Scientist: The binder, an antibody Fv, covers a helical surface on a Coat F domain-containing protein from Desulfitobacteriaceae, where acidic and basic side chains lie beside small nonpolar ones.

The target is: MTVQADLEKAVAAAQSALGTYETFSASTLDDSAKQMFKEMSSDMERHVALLRGRLAYVTQNNSMNKSLS

The starting design is: VH: EVQLEESGGGLVTPGGSLRLSCAASGYTDKNAYASWVRQTPEKRLEWVAFIKPDSGIKSYPDTVKGRFTISRDDAKNTLYLQMSSLQSEDTAMYYCTRGQTWELEYWGRGTTLTVSS VL: QAVVTQESALTTSPGETVTLTCRSSTGAVTDRNFPNWVQEKPDHLFTGLIGALGNRFAGVPVRFSGSLIGGKAALTITGAQTEDEAIYFCALKYNDHLVFGGGTKLTVL

In silico complex, binder last:
């Protein structure tokens, strides 16, 4: 299991959570809950951005290292 | 290579309507955040519309809310801005943008809207 | 309404390090504002440089970096070049809204 593989899974998980919270924020009628899901969506947007940045760094370094065989 | 091309700008009298289009090529991420940004004659940049991927949540500043509508056709890879009740202060060069989460990575060359009597 | 403030103009020389700043009227700039840096060159050529959390976009020279310093977003050009003469805008996110600064005209002499 590589750091790159872990980061790819983490990005997918964060994107899934983001989609869920955005859907709930649109469909929920209670104002307090709607605001909570909007805030949770914003938190996931930050996580996605952070994880994608780290993944790009790791992927670039792996390309530069070439095959290890 | 990502390319964005705006079209549909022109000269309109106050109160008029116009639709801008932005065709994208080379960009395959259907989950892109997309926006319209304008540059006024005073050279200020103003954000005028945003649409999120998937959920399609749209947002607008108060200056254009109710008059402008952003939309997207993912099959055509095209972004739209429907504008109505146009006023002289809407005169600007309009740019479309695309990027990941709230990022303004790719920009088109712009299309000019002039609102004049 | 939040106001985003940038230096109106800065002058530097080739090889020098210059830092442009981006201040929020609501308080310190944080990662929750998703600071973005955009370059404008003649004629109306806009290019994204730096995205949220300091992400440098593909094709952007490594001399450009984004950071948070002293409660402001900062764009640093380490070893400025004459082709870096341009207008630089920052954008900050407030909830689902974006607000641009007034732009900094960078002159490289």
């Amino acid at each position: 299991m590589t750091v790159q593989a872990d980061l790819e899974k983490a990005v997918a998980a964060a994107q899934s959570a983001l989609g869920t919270y955005e859907t709930f924020s649109a469909s929920t009628l209670d104002d307090s809950a709607k605001q909570m899901f909007k805030e949770m969506s914003s938190d996931m947007e930050r996580h996605v951005a952070l994880l994608r940045g780290r993944l790009a760094y790791v992927t670039q370094n792996n390309s530069m290292n070439k095959s290890l065989s | 290579e990502v390319q964005l091309e705006e079209s549909g700008g022109g000269l309109v009298t106050p109160g008029g309507s116009l639709r801008l289009s932005c065709a994208a090529s080379g960009y395959t991420d259907k989950n892109a955040y997309a926006s319209w940004v304008r540059q006024t004659p005073e050279k200020r940049l103003e954000w005028v519309a945003f649409i999120k991927p998937d959920s399609g949540i749209k947002s607008y500043p108060d200056t254009v809310k109710g008059r402008f509508t952003i939309s997207r056709d993912d099959a055509k890879n095209t972004l739209y801005l429907q504008m109505s009740s146009l006023q002289s202060e809407d005169t600007a060069m309009y740019y479309c943008t695309r990027g990941q989460t709230w990022e303004l990575e790719y920009w088109g060359r712009g299309t000019t809207l002039t609102v004049s009597s | 309404q939040a106001v985003v403030t940038q230096e109106s103009a800065l002058t530097t020389s080739p090889g020098e390090t210059v830092t442009l700043t981006c201040r929020s009227s609501t308080g310190a700039v944080t990662d929750r504002n998703f600071p973005n840096w955009v370059q404008e060159k003649p004629d109306h050529l806009f290019t994204g440089l730096i995205g949220a959390l300091g992400n440098r976009f593909a094709g952007v020279p490594v001399r450009f970096s984004g950071s948070l310093i002293g409660g402001k977003a900062a764009l640093t050009i380490t070893g400025a070049q004459t082709e870096d003469e341009a207008i630089y805008f920052c954008a900050l996110k407030y909830n689902d809204h974006l607000v641009f600064g007034g732009g900094t005209k960078l002159t490289v002499l």

Colleague: Every structure and outcome here is computed, and nothing rests on a binding measurement. Numbering runs sequentially along each chain. HC and LC mark the binder's heavy and light chains, and unmarked residues are the target's.

Scientist: Will LC Arg32 to Ala with LC Phe34 to Arg let the binder engage the target more strongly?

Colleague: No, far less strongly, by prediction. In the starting design, LC Arg32 forms a salt bridge with Asp43, while LC Phe34 rests against Glu45 and Arg46. The variant has no reliable placement, so its contacts are unknown. Plausibly, alanine gives up the bridge and the new arginine brings positive charge too near Arg46.

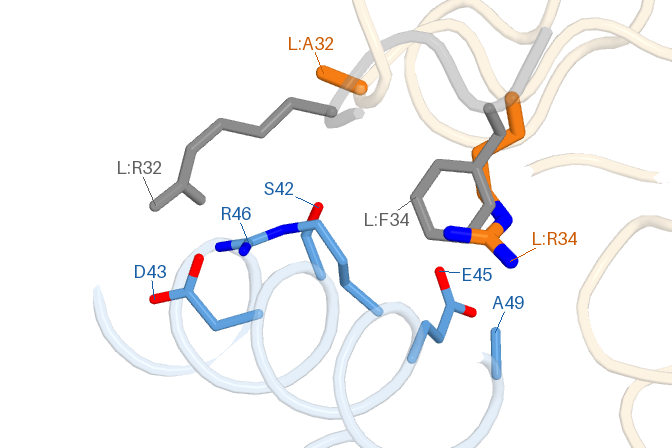
LC Arg32 to Ala and LC Phe34 to Arg near Asp43, Glu45 and Arg46, with old side chains gray, new ones orange and target residues blue. Only one of the repeated predictions is pictured each time, with dashes for its possible hydrogen bonds; the description keeps to bonds found in a majority of the models.

Scientist: With LC Arg32 to Tyr and LC Lys93 to Arg, would the binder lose grip?

Colleague: No, its predicted grip tightens, and this becomes the running best. LC Arg32 paired with Asp43 but sat beside the like charge of Arg46. Tyrosine hydrogen-bonds to Asp43 and lies against Ser42 and Arg46 without that repulsion. LC Arg93 keeps lysine's hydrogen bond to Ser42 and adds a salt bridge to Glu45. Either replacement could account for the gain.

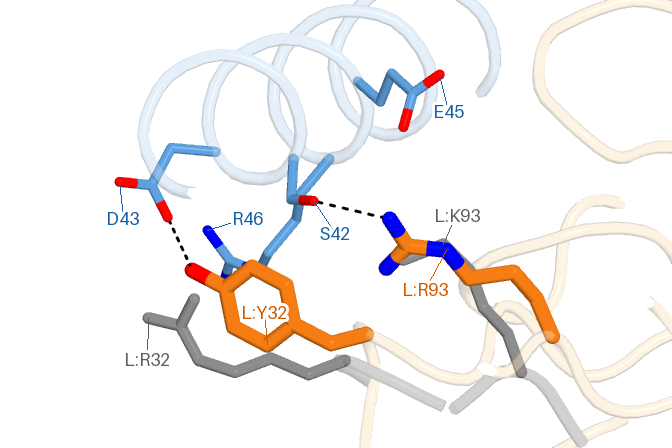
LC Arg32 to Tyr and LC Lys93 to Arg beside Ser42, Asp43, Glu45 and Arg46.

Scientist: Does LC Phe34 to Val with LC Ala58 to Gly improve binding, or is it a liability?

Colleague: It's a large predicted liability. Valine loses the ring's contacts with Glu45 and Arg46, and HC Gln100 loses its hydrogen bond to Arg52. LC position 58 has no lasting target contact either way, so I suspect the missing ring, though the two replacements aren't separated.

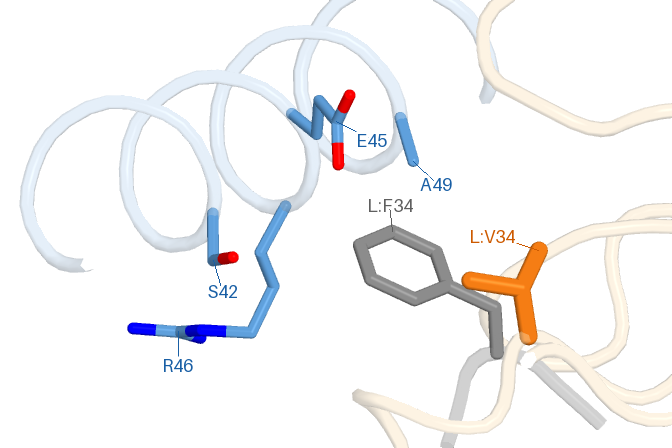
LC Phe34 to Val near Ser42, Glu45, Arg46 and Ala49.

Scientist: Would HC Asp29 to Trp, HC Lys52 to Asn and LC Tyr32 to Asn make the binder better?

Colleague: Probably not; it looks worse in the predictions. HC Lys52 bridged to both Glu22 and Glu45, whereas asparagine only hydrogen-bonds to Glu22. LC Asn32 hydrogen-bonds to Arg46 but gives up tyrosine's snug fit and its bond to Asp43. HC Trp29 makes no lasting contact. Lost charge pairing and lost surface may both matter.

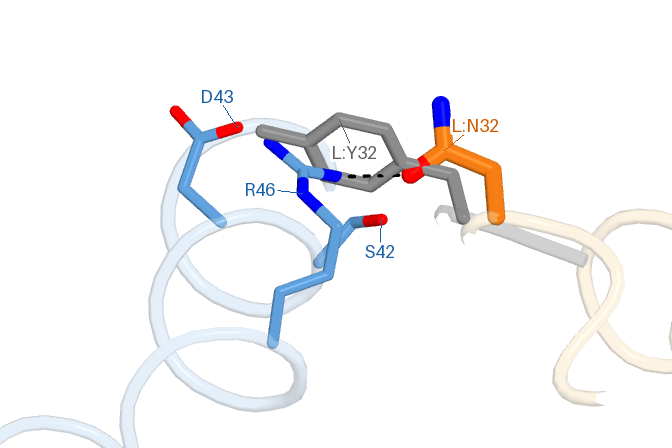
LC Tyr32 to Asn beside Ser42, Asp43 and Arg46.

Scientist: Does LC Pro35 to Ala with LC Leu98 to Trp weaken or strengthen the association?

Colleague: It's predicted to strengthen it, giving a new running best. Neither position holds a steady contact with the target, before or after, and HC Asn31 even loses its contact with Gln15. The contacts don't explain this gain.

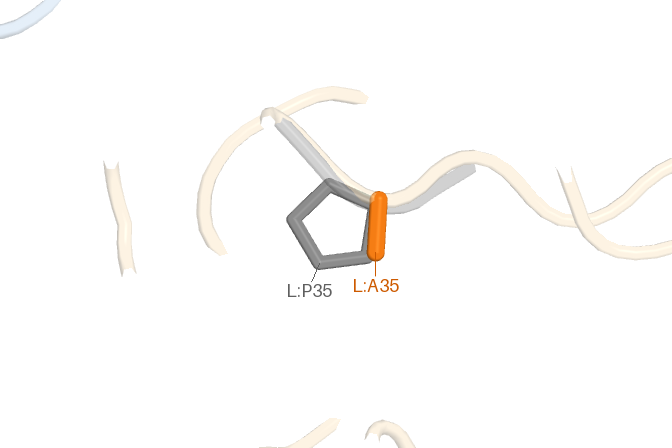
LC Pro35 to Ala, with no target residue close enough to draw.

Scientist: Which way do HC Gln100 to Lys, HC Trp102 to Phe and LC Phe34 to Ser shift affinity?

Colleague: Downward; predicted affinity drops sharply, and the placement becomes uncertain. HC Gln100 hydrogen-bonded to Arg52, where lysine would meet a like charge. HC Trp102 hydrogen-bonded to Glu45, which phenylalanine cannot do, and serine removes the ring beside Glu45 and Arg46. The blame can't be assigned to just one.

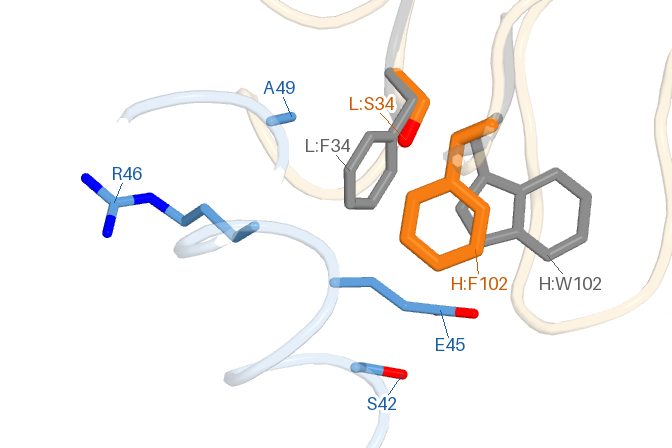
HC Trp102 to Phe and LC Phe34 to Ser near Glu45 and Arg46, with the variant laid onto the earlier design's pose.

Scientist: Will HC Ile57 to Val, LC Tyr32 to Arg and LC Leu53 to Met give stronger engagement?

Colleague: No, weaker engagement is expected. HC Val57 only grazes Glu22, which isoleucine sat against. LC Arg32 regains the Asp43 salt bridge, but also the like-charge encounter with Arg46. LC Met53 extends leucine's contact with Leu50 to Arg46 and Ala49, apparently without compensating.

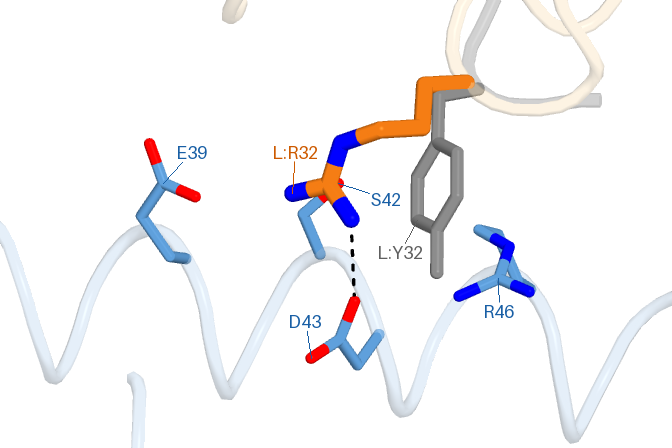
LC Tyr32 to Arg near Glu39, Ser42, Asp43 and Arg46.

Scientist: Would a variant with HC Thr101 to Lys, LC Ala52 to Phe and LC Arg93 to Ser lose grip?

Colleague: Yes, its modelled grip loosens greatly, and no dependable arrangement emerges. Serine can't keep LC Arg93's salt bridge to Glu45. HC Thr101 lay against Glu45 and LC Ala52 just brushed Ala49, so larger side chains there may crowd the helix.

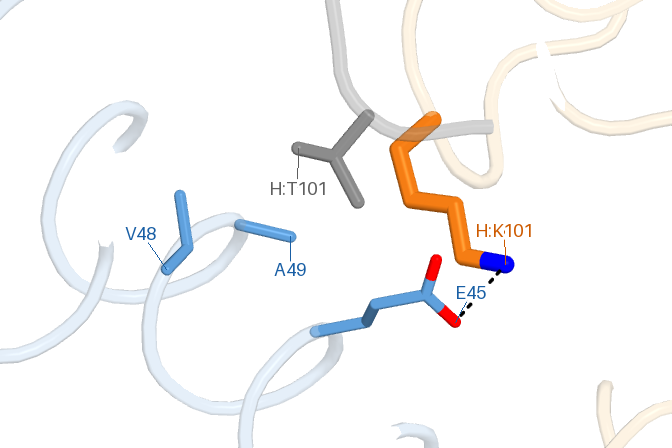
HC Thr101 to Lys near Glu45, Val48 and Ala49.

Scientist: Do HC Pro53 to Val, HC Gly56 to Asn and HC Trp102 to Phe improve binding, or are they a liability?

Colleague: They improve predicted binding, and this is now the running best. HC Phe102 only skims Glu45, losing tryptophan's hydrogen bond, and HC Lys52 loses its bridge there too. HC Tyr33 switches its hydrogen bond from Glu45 to Glu22, and HC Ile57 gains Ala26. HC Val53 and HC Asn56 make no steady target contact. The heavy chain seems to resettle around Glu22, though which replacement drives that is unclear.

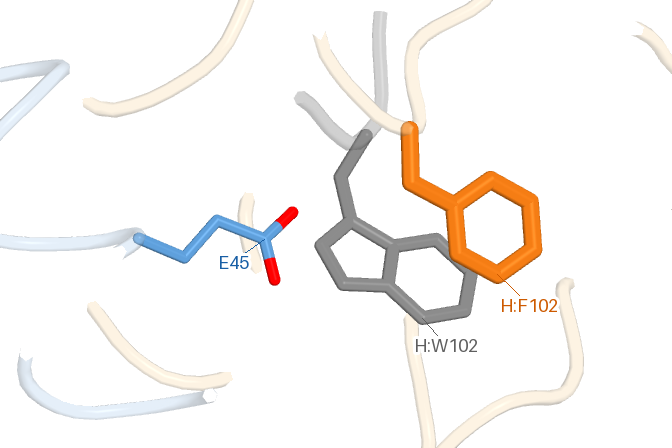
HC Trp102 to Phe beside Glu45, with the old binder laid onto the new pose.

Scientist: Would HC Phe102 to Tyr with LC Tyr32 to Asn make a better binder?

Colleague: Probably not; the prediction looks far worse, with no trustworthy placement. Asparagine is too small to match LC Tyr32's coverage of Ser42, Asp43 and Arg46, and it appeared in an earlier weaker variant. The added hydroxyl near Glu45 could also contribute.

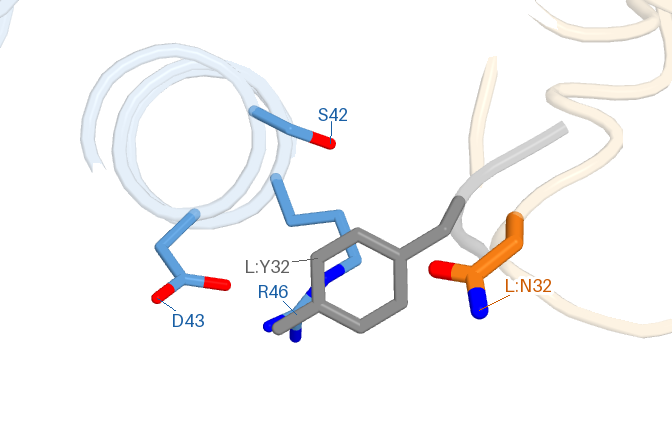
LC Tyr32 to Asn near Ser42, Asp43 and Arg46.

Scientist: Does HC Thr101 to Glu with LC Asn55 to Gln weaken or strengthen the association?

Colleague: It weakens it greatly in the model, leaving the pose unresolved. HC Thr101 lightly touched Gln15, Val48 and Arg52, and glutamate may fit poorly there, with Glu22 and Glu45 nearby. LC Asn55 hydrogen-bonded to the backbone of Ala49, a geometry the longer glutamine might miss.

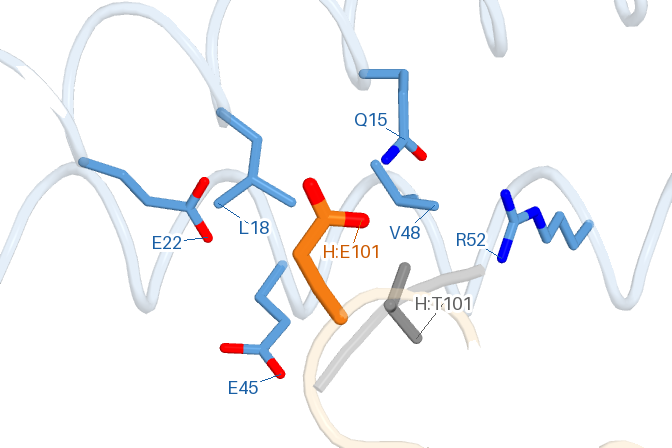
HC Thr101 to Glu near Gln15, Glu22, Glu45, Val48 and Arg52, with the variant laid onto the earlier design's pose.

Scientist: Predict the affinity shift for HC Tyr33 to Ile, HC Ser55 to Asp and LC Asn55 to Arg.

Colleague: Downward; affinity likely drops a long way, and the binder can't be placed with confidence. Isoleucine lacks the hydroxyl that HC Tyr33 offered Glu22. Aspartate, replacing a serine that grazed Thr23, may repel Glu22. Arginine could forfeit the Ala49 backbone bond and bring positive charge near Arg52.

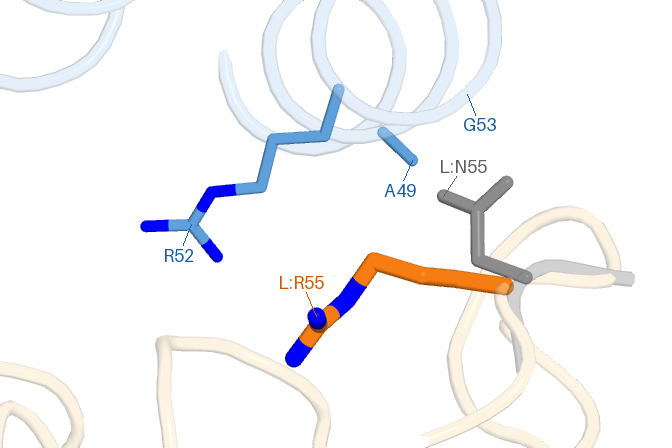
LC Asn55 to Arg near Ala49, Arg52 and Gly53, with the variant laid onto the earlier design's pose.

Scientist: Will HC Ile57 to Met, HC Thr101 to Asn and LC Asp31 to Ala engage the target more strongly?

Colleague: No, much less strongly, the prediction says, and the new contacts are uncertain. Alanine removes LC Asp31's salt bridge to Arg46. Flexible methionine may fit Glu22 and Ala26 less well than branched isoleucine. HC Thr101 made only light contacts, so asparagine's part is hard to judge.

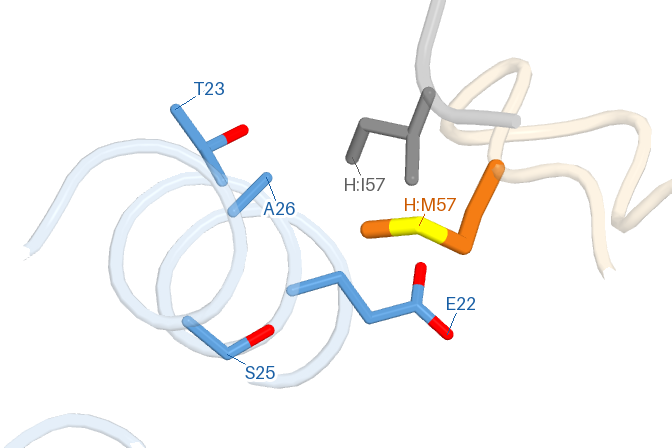
HC Ile57 to Met near Glu22, Thr23, Ser25 and Ala26.

Scientist: With LC Tyr32 to Arg, LC Leu53 to Met and LC Asn95 to Gly, would the binder lose grip?

Colleague: Yes, its computed grip loosens a great deal. LC Arg32 again pairs with Asp43 next to the like-charged Arg46, and tyrosine's close fit is gone. LC Met53 touches the same residues as leucine, and LC position 95 stays out of steady contact. HC Lys52 regains its Glu45 bridge, but heavy-chain contacts with Gln15, Glu22 and Ala26 are lost. A salt bridge to Asp43 seems a poor trade for the ring.

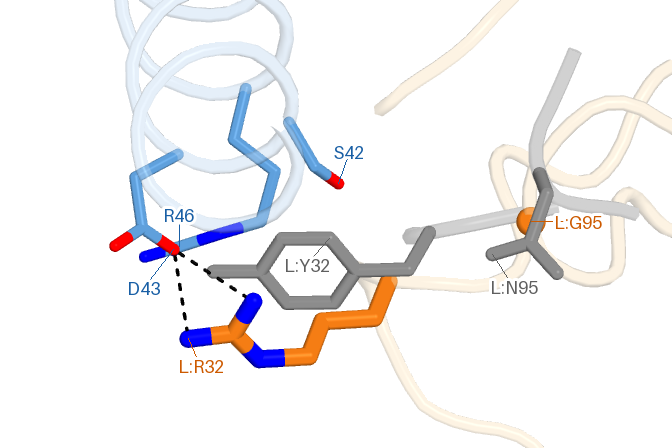
LC Tyr32 to Arg and LC Asn95 to Gly, with Ser42, Asp43 and Arg46.

Scientist: Are HC Tyr33 to Met, LC Asn55 to Arg and LC Arg93 to Glu an improvement or a liability?

Colleague: A severe predicted liability, with no convincing pose. LC Glu93 would put a negative charge where arginine paired with Glu45. The hydrogen bonds from HC Tyr33 to Glu22 and from LC Asn55 to Ala49 presumably go as well.

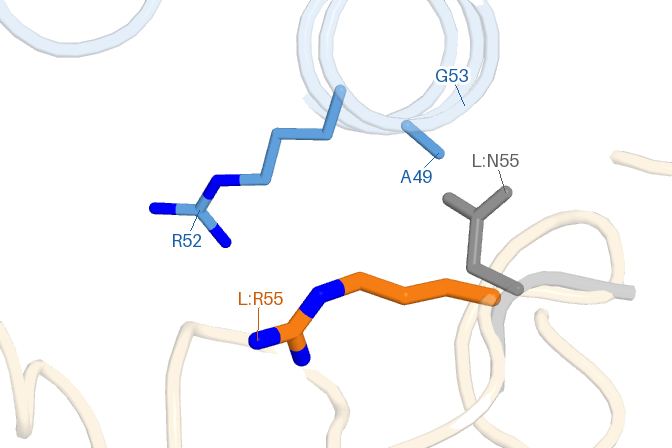
LC Asn55 to Arg beside Ala49, Arg52 and Gly53, with the variant laid onto the earlier design's pose.

Scientist: Would HC Tyr33 to Leu with LC Tyr32 to Phe make the binder better?

Colleague: Probably not; it's predicted to be far worse, and its position is unsettled. Both replacements remove a hydroxyl that bonded to an acid, Glu22 for the heavy chain and Asp43 for the light. Nonpolar bulk alone seems insufficient at one or both sites.

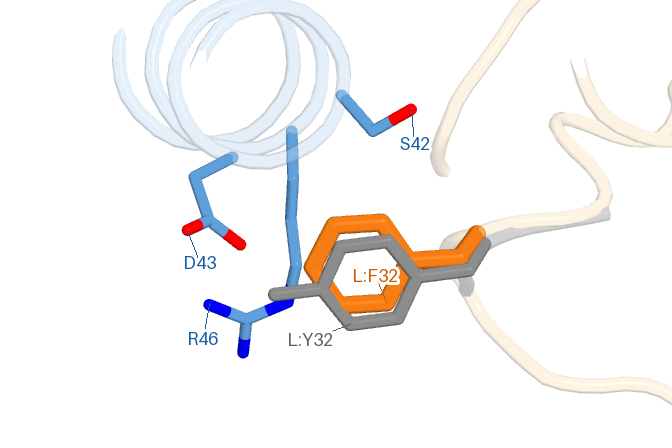
LC Tyr32 to Phe near Ser42, Asp43 and Arg46, with the variant laid onto the earlier design's pose.

Scientist: Does LC Leu53 to Phe with LC Asn55 to Arg weaken or strengthen the association?

Colleague: It's predicted to weaken it greatly, again without a reliable arrangement. LC Leu53 nestled against Arg46, Ala49 and Leu50, where a rigid ring may not fit. Arginine again puts the Ala49 backbone bond at risk.

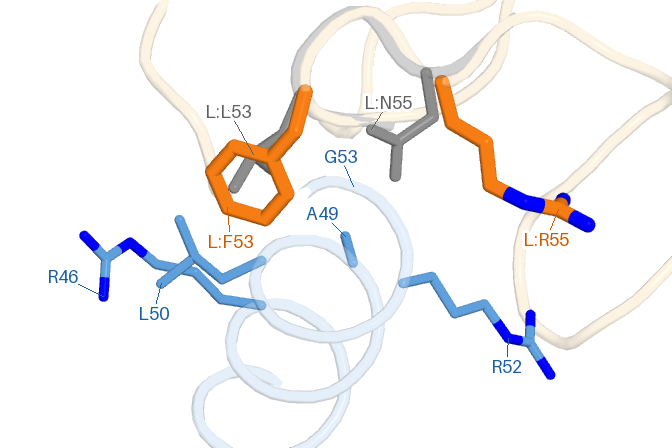
LC Leu53 to Phe and LC Asn55 to Arg near Arg46, Ala49, Leu50 and Arg52, with the variant laid onto the earlier design's pose.

Scientist: Which design comes out best overall?

Colleague: The one carrying LC Arg32 to Tyr, LC Pro35 to Ala, LC Lys93 to Arg, LC Leu98 to Trp, HC Pro53 to Val, HC Gly56 to Asn and HC Trp102 to Phe. It's predicted to bind far better than the start, with a confidently modelled interface.

Its sequence is: VH: EVQLEESGGGLVTPGGSLRLSCAASGYTDKNAYASWVRQTPEKRLEWVAFIKVDSNIKSYPDTVKGRFTISRDDAKNTLYLQMSSLQSEDTAMYYCTRGQTFELEYWGRGTTLTVSS VL: QAVVTQESALTTSPGETVTLTCRSSTGAVTDYNFANWVQEKPDHLFTGLIGALGNRFAGVPVRFSGSLIGGKAALTITGAQTEDEAIYFCALRYNDHWVFGGGTKLTVL

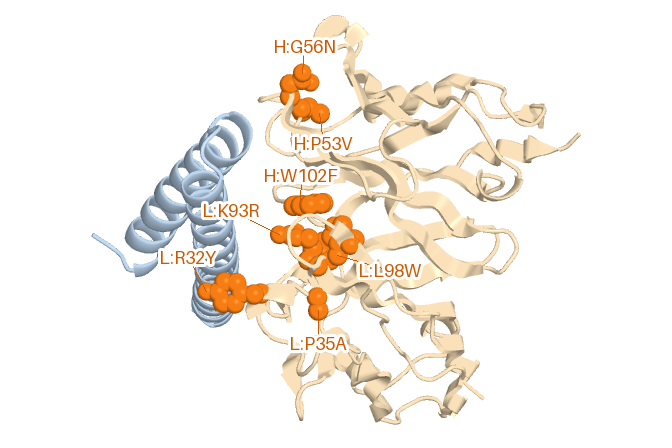
The whole final complex, with the target pale blue, the binder pale orange and side chains that differ from the start as orange spheres.

Scientist: So what does this target want from a binder?

Colleague: The predictions favor tyrosines that both cover the surface and hydrogen-bond to acids: HC Tyr33 at Glu22 and LC Tyr32 at Asp43. They favor opposite charges, with HC Lys52 at Glu22, LC Arg93 at Glu45 and LC Asp31 at Arg46. LC Phe34 supplies a ring against Ser42, Glu45 and Arg46, while HC Ile57 and LC Leu53 supply branched nonpolar contacts at Ala26 and Leu50. LC Asn55 bonds to the Ala49 backbone, and HC Gln100 reaches Gln15 and Arg52.

They disfavor positive charge beside Arg46 or Arg52, negative charge beside the glutamates, loss of the ring at LC Phe34 or of either tyrosine, and longer side chains at HC Thr101 or LC Asn55. Since replacements always came in groups, each of these preferences remains an inference.